Side-chain replacements in a minibinder against a Cryptobacteroides tetratricopeptide repeat protein

The starting design is a 69-residue minibinder that lays two helices against a mostly helical surface of a tetratricopeptide repeat protein from Cryptobacteroides. All structures and outcomes here are computed, and none has been checked by experiment.

Starting design: MSKKEKKIKKKIIKLLRKRIDKALDRLQSEIDWLYENGLPDEENLKKVREKYIREFNSIFDSLEKALDN

Target, possibly one domain of the protein: MTEKSSNNEPGSAAQWYDLGCIYRKRGEFGHAVNAFRTAAEVAGEQLALLEDGPEKKALSAIREKAEASVGLVLRITGFVNKDLMNP

The two are predicted to dock like this:
């Protein structure tokens, strides 16, 4: 049995962010919000453990993008015809 | 310069939010037009949906460019 098949969820902030982008591009905006929120949460936890440097800078950029994406996508998901936008 | 950079990014995000709001206004107008003209069938609503998803994705491309730099 391979252990890779049992780990089908994102584990890193970057992986959660990428999943959010996939859902957003599909128009699955509710799923996108959840993934972006998780990316920001995971990034925030990991940033507290990192010293200043390129790794911390890259992770901070992911958190920034994820947080901004949540705010913008929430505006879309609040639209009246949600089934039209969230098939 | 970090503080000035953060202000610029917040301004860009605010402008992108306004672009989303304007796109949603146009989307609502197109849906209203379809209902007023007896055309709210599945095909026409799907076309409107696909049009606006493409526009939203363009806005998110701009977000990525602004925040990656």
């Amino acid at each position: 049995m391979t252990e890779k098949s049992s780990n089908n969820e994102p584990g890193s902030a970057a992986q959660w962010y990428d999943l959010g982008c996939i859902y957003r591009k599909r128009g699955e905006f509710g799923h996108a919000v959840n993934a972006f929120r998780t990316a920001a949460e995971v990034a925030g936890e990991q940033l507290a453990l990192l010293e200043d440097g390129p790794e911390k800078k890259a992770l901070s950029a992911i958190r920034e993008k994820a947080e901004a994406s949540v705010g913008l996508v929430l505006r879309i998901t609040g639209f009246v015809n949600k089934d039209l936008m969230n098939p | 310069m970090s503080k000035k950079e953060k202000k610029i990014k917040k301004k860009i995000i605010k402008l992108l939010r306004k672009r989303i709001d304007k796109a949603l206004d146009r989307l609502q107008s197109e849906i209203d037009w379809l209902y007023e003209n007896g055309l709210p069938d599945e095909e026409n609503l799907k076309k409107v949906r696909e049009k606006y998803i493409r526009e939203f994705n363009s806005i998110f491309d701009s977000l990525e460019k602004a925040l990656d730099n």

Residues belong to the binder unless marked as the target's. Helix 1 runs along target A68, L72, R75 and F79. Helix 2 sets F56, F60 and L63 against target I76, L72 and A68, flanked by R49 at target L84 and D68 at target K65. Each trial modifies the parent, meaning the best design so far.

Trial 1 combines L16M, R49L, I53F and L63E, and is expected to give a much weaker binder. No reliable pose emerges, so only the old contacts offer clues. Leucine cannot reproduce the hydrogen bond from R49 to the backbone of target L84, and glutamate puts a charge where L63 meets nonpolar target A68 and L72.

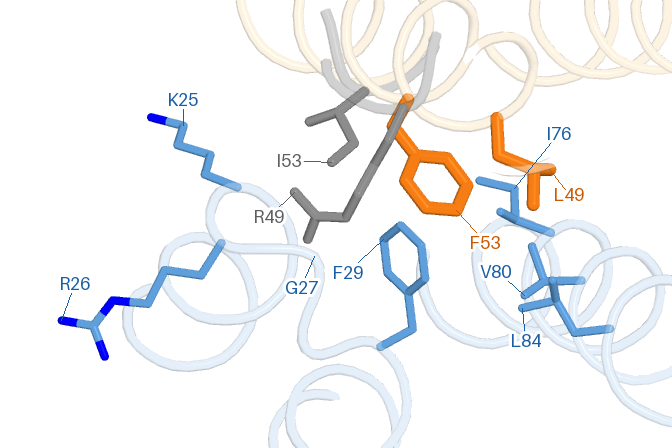
R49L and I53F near target G27, F29 and L84, with old side chains gray, new ones orange and target residues blue. Only one of the repeated predictions is pictured each time, with dashes for its possible hydrogen bonds; the text follows the consensus of the predictions, so the two can differ.

In trial 2, R17E, I20V and L24G are expected to enhance affinity, and they form the new parent. E17 turns a like-charge encounter with target R75 into a salt bridge, a plausible source of the gain, though it is not tested alone. V20 shifts from target L72 to target R75 and I76, while G24 gives up most of leucine's contact with target F79.

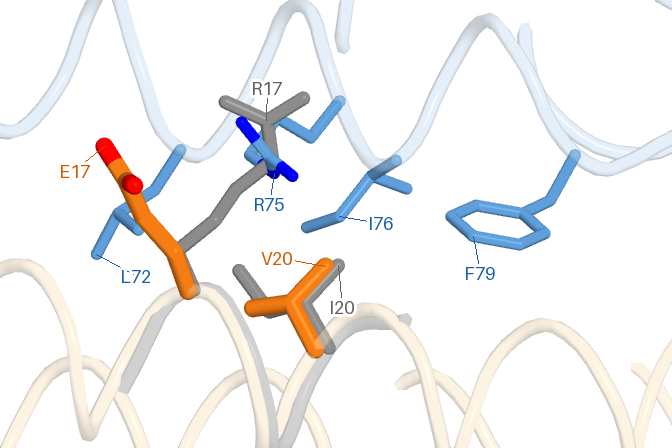
I20V and R17E beside target L72, R75, I76 and F79.

Trial 3 introduces E17T, I53K and F56S, a set computed to be strongly unfavorable. Threonine loses the salt bridge to target R75, lysine leaves target G27, and serine scarcely reaches target I76, which the phenyl ring covers in the parent. A new salt bridge from R49 to target D83 apparently cannot compensate.

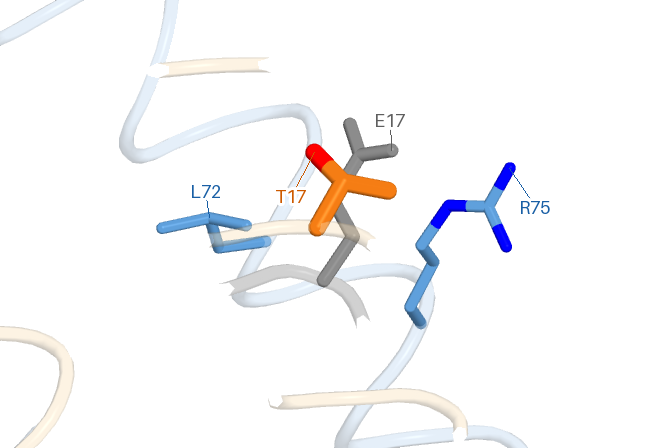
E17T with target L72 and R75.

With I31A, F60H, L63V and D68S, trial 4 is expected to reduce affinity sharply. H60 hydrogen-bonds to target S69 but relinquishes target L72, V73 and I76, and V63 exchanges target A68 and L72 for target K65. A31 only grazes target L84, and S68 loses the salt bridge to target K65. The widespread loss of nonpolar contact is a likely cause.

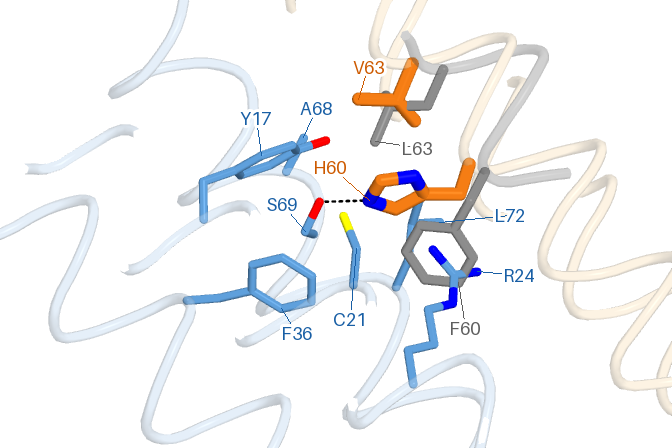
F60H and L63V among target R24, A68, S69 and L72.

Trial 5 pairs L63N with L67K and is computed to be highly unfavorable. In the parent, L63 rests against target A68 and L72, and L67 against target E64 and K65. Neither polar successor holds a lasting contact, and binder E64 also loses target Y17. The leucines probably help seat this end of helix 2.

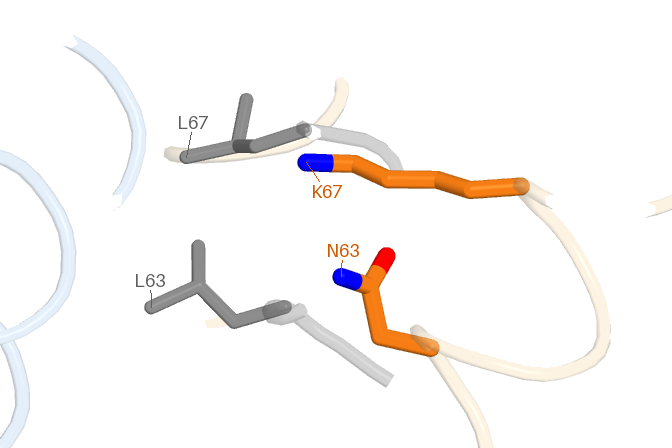
L67K and L63N, with the old binder laid onto the new pose and no target residue near enough to draw.

Trial 6, carrying D21E, Q28H and R49K, is expected to be a far weaker binder. E21 keeps the salt bridge to target R75, and both it and H28 gain contact with target F79. Suspicion therefore falls on K49, which touches target M85 but lacks arginine's hydrogen bonds to the backbone of target R26, L84 and M85. Lysine preserves the charge without the branched group that can bridge several carbonyls.

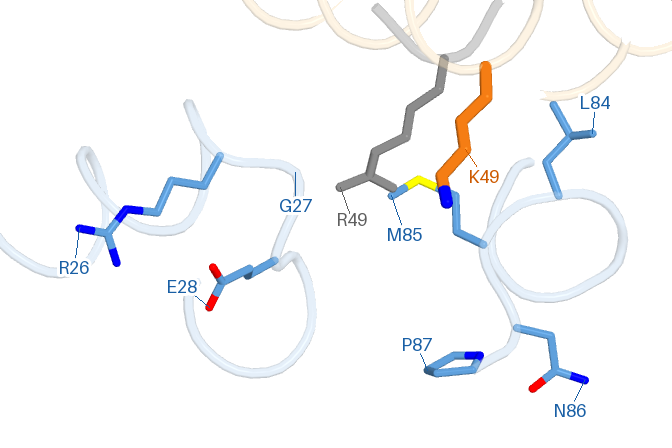
R49K near target R26, G27, L84 and M85.

Trial 7 makes L16A, D25R, I53V and E64M, which are computed to be favorable and are carried forward. M64 lies against target K65, giving up a salt bridge to it and a hydrogen bond to target Y17. V53 adds target F29, A16 meets target L72, and R25 stays marginal. D61 also gains a salt bridge to target R24. Smaller side chains gaining contact suggest that the helices settle a little differently.

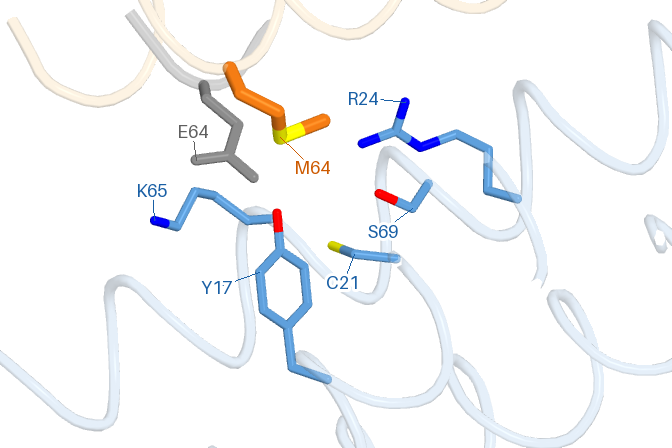
E64M with target Y17, R24, K65 and S69.

In trial 8, D21I, L63Y and M64Y are expected to reduce affinity greatly. I21 trades the salt bridge with target R75 for contact with target F79. Y63 reaches target A68 and L72, while Y64 leaves target K65 to hydrogen-bond with target S69. The adjacent rings may crowd the interface, but the mixed gains and losses do not clearly explain so large a drop.

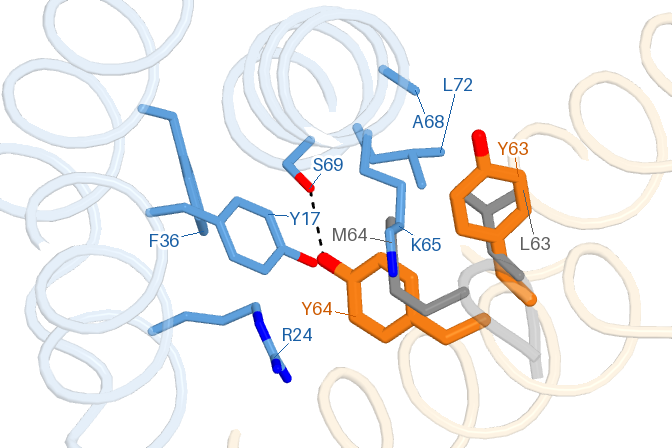
M64Y and L63Y near target K65, A68, S69 and L72.

Trial 9 brings K3L and F60L, and the result, expected to be a stronger binder, becomes the parent. Position 3 has no lasting target contact before or after. L60 keeps target R24 and L72 but lets go of target S69, V73 and I76, while D21 gains target F79. Leucine may fit more easily, although the contacts alone do not account for the gain and K3L may contribute.

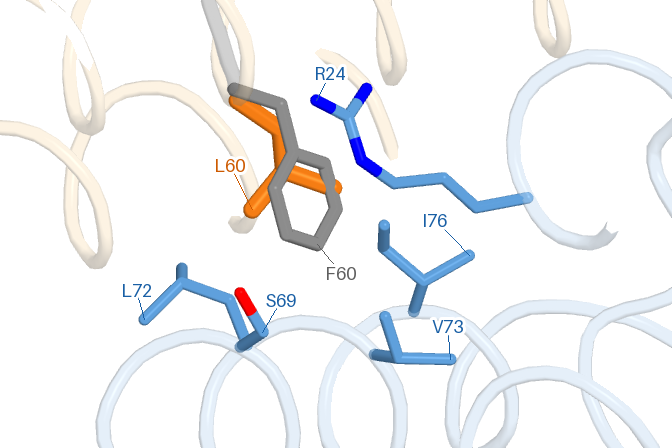
F60L among target R24, S69, L72, V73 and I76.

The replacements of trial 10, K9Y, I31N and L60R, are computed to be very unfavorable. R60 keeps leucine's neighbors but brings a positive charge next to target R24, probably causing repulsion. Y9 loses the salt bridge to target E64, and N31 gives up nonpolar contact with target L84, so the cost may be shared.

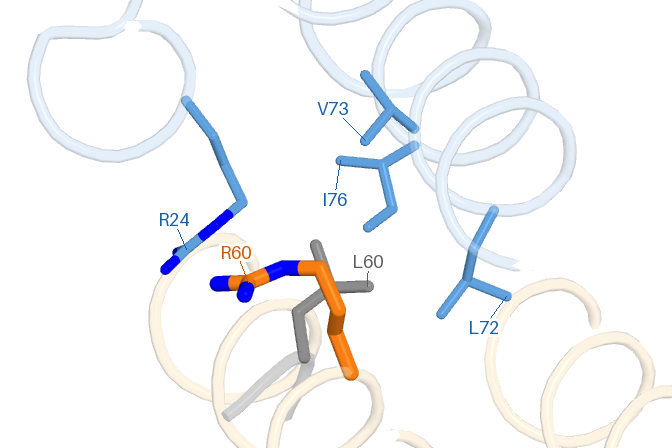
L60R beside target R24, L72, V73 and I76.

Trial 11 tries D21Y and M64E, with expected affinity essentially unchanged, so the parent stays. Y21 loses the salt bridge to target R75 and only brushes target F79. E64 recovers the hydrogen bond to target Y17 and pairs with target R24. The effects may cancel, or both positions may be tolerant.

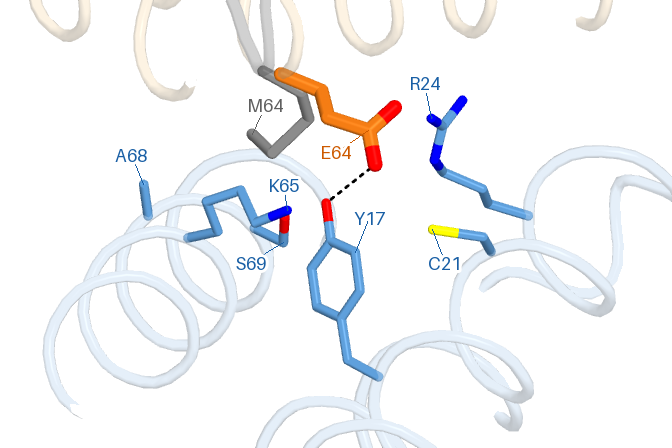
M64E with target Y17, R24 and K65.

In trial 12, V20Q and G24Y are expected to reduce affinity. V20 touches target L72, R75, I76 and F79, whereas glutamine hydrogen-bonds to the first two and leaves the others. Y24 gains target F79 and D83, but D21 and Q28 lose their packing against target F79, and E17 loses its salt bridge. The new hydrogen bonds seem a poor exchange for the parent's fit.

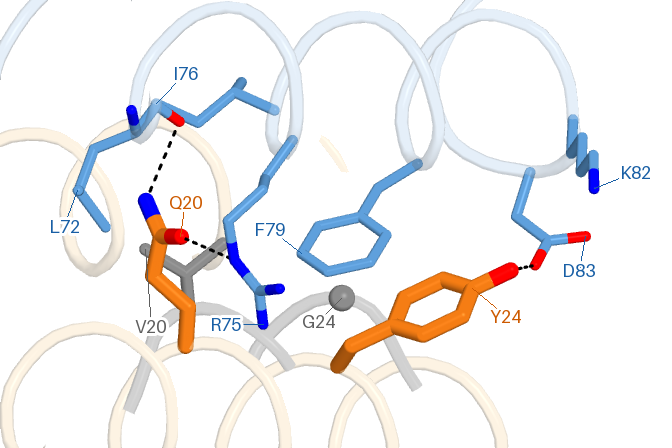
V20Q and G24Y along target L72, R75, F79 and D83.

Trial 13 combines D21W, F56Q, L60F and L67Y into what is expected to be a much weaker binder. F60 regains its broad contacts, and Y67 adds target E64 and A68. However, W21 cannot form the salt bridge to target R75, and Q56 offers target I76 a polar amide in place of a ring. Together with trial 3, this suggests that position 56 needs a hydrophobic side chain.

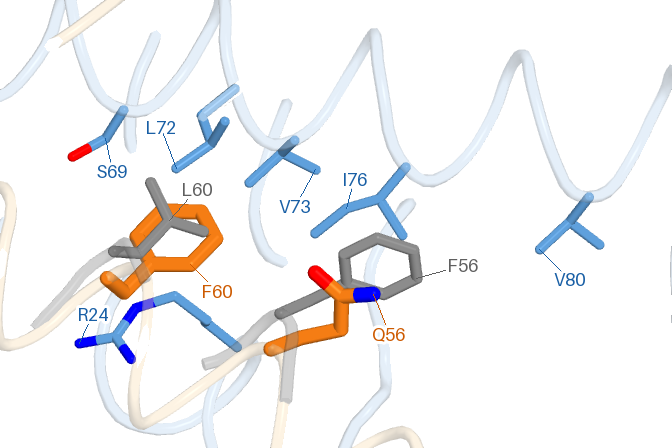
L60F and F56Q near target R24, L72, I76 and V80.

V20I, L60F and L67Q, in trial 14, are computed to be unfavorable. I20 lacks valine's contact with target F79, and Q67 hardly reaches target K65. F60 again touches more of the target than leucine does, yet D61 loses its salt bridge to target R24 and L63 loses target L72. The ring may gain contact at its neighbors' expense.

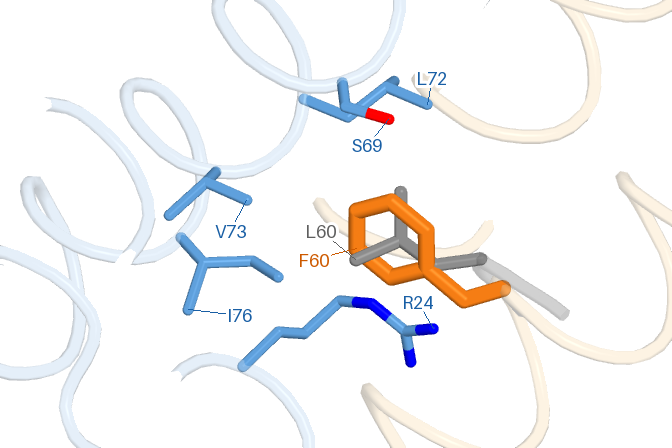
L60F with target R24, S69, L72, V73 and I76.

Trial 15 applies R26Q, V53T and L60F, and is expected to yield a weaker binder. Binder position 26 stays off the interface. T53, similar to valine in shape but polar, loosens from target G27 and F29. F60 spreads as before, while R49 and N57 lose hydrogen bonds to the backbone of target G27 and R24, respectively. Either interface replacement could be responsible.

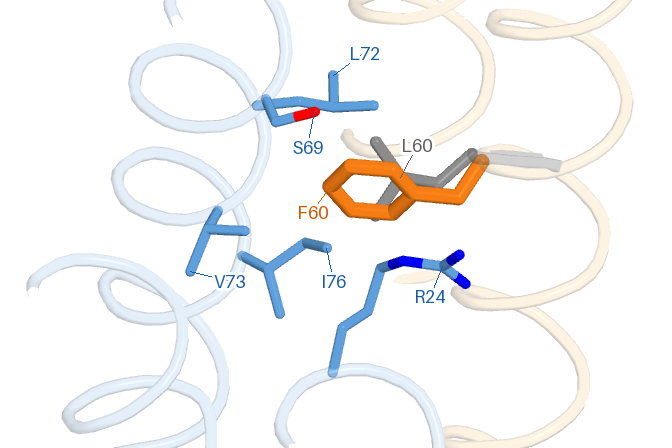
L60F beside target R24, L72 and I76.

Trial 16, with D21S and L45F, is computed to be about neutral, and the parent is kept. Serine substitutes a hydrogen bond for the salt bridge to target R75 and still meets target F79, suggesting that charge at position 21 is dispensable. F45 loses leucine's contact with target L84 at no evident net cost.

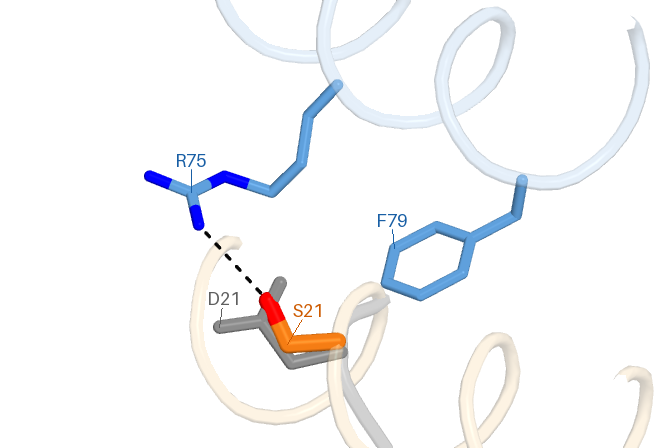
D21S with target R75 and F79.

In trial 17, I13F, E17L and V20Q are expected to reduce affinity. F13 adds target L72. L17 keeps glutamate's neighbors but forfeits the salt bridge to target R75, and Q20 also leaves that arginine while hydrogen-bonding to the backbone of target L72. As in trial 12, glutamine at 20 coincides with loss of the salt bridge at 17, so their effects cannot be separated.

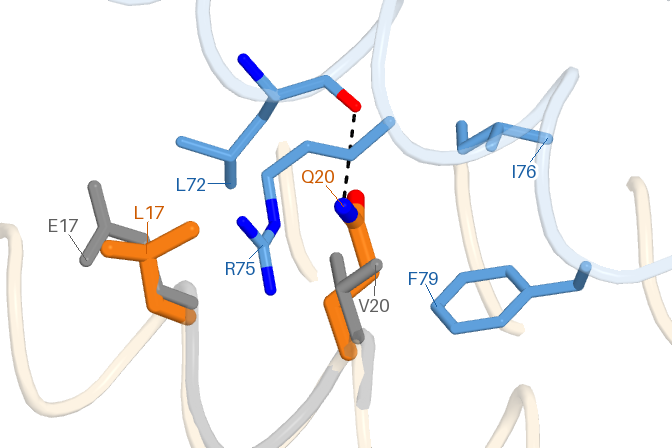
V20Q and E17L beside target L72, R75, I76 and F79.

The best design overall comes from trial 9 and carries K3L, L16A, R17E, I20V, L24G, D25R, I53V, F60L and E64M. Its interface is predicted with confidence, and it is expected to be a far stronger binder than the start.

Final design: MSLKEKKIKKKIIKLAEKRVDKAGRRLQSEIDWLYENGLPDEENLKKVREKYVREFNSILDSLMKALDN

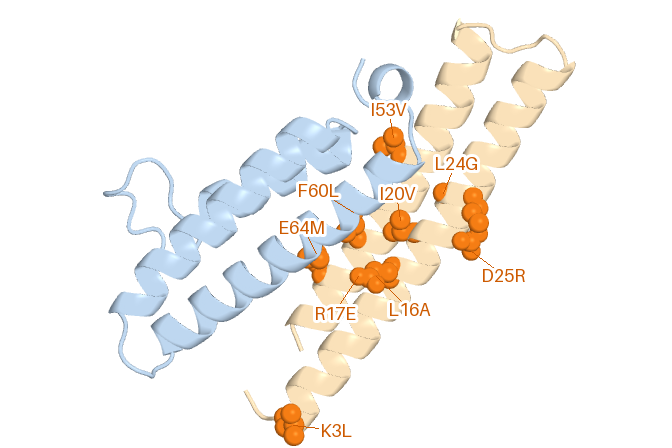
The final complex, with the target pale blue, the binder pale orange and side chains that differ from the start as orange spheres.

The predictions favor a binder that covers target L72, I76 and F79 with well-fitted nonpolar side chains and answers the surrounding positive charges with acids. Because replacements come in groups, each preference is an inference. At the center, the favored residues are valine at 20, phenylalanine at 56 and leucine at 60 and 63. They are supported by valine at 53 against target F29, isoleucine at 31 against target L84 and leucine at 67 along target K65. Around them, E17 pairs with target R75, D61 with target R24 and D68 with target K65, while arginine at 49 supplies hydrogen bonds to the target backbone. Positions 21 and 64 appear more tolerant.

The predictions disfavor positive charge facing target R75 or R24, polar residues at 20, 53, 56, 60, 63 or 67, leucine or lysine at 49, and paired tyrosines at 63 and 64. Extra bulk is no sure benefit, since larger side chains repeatedly add contacts in designs expected to bind more weakly.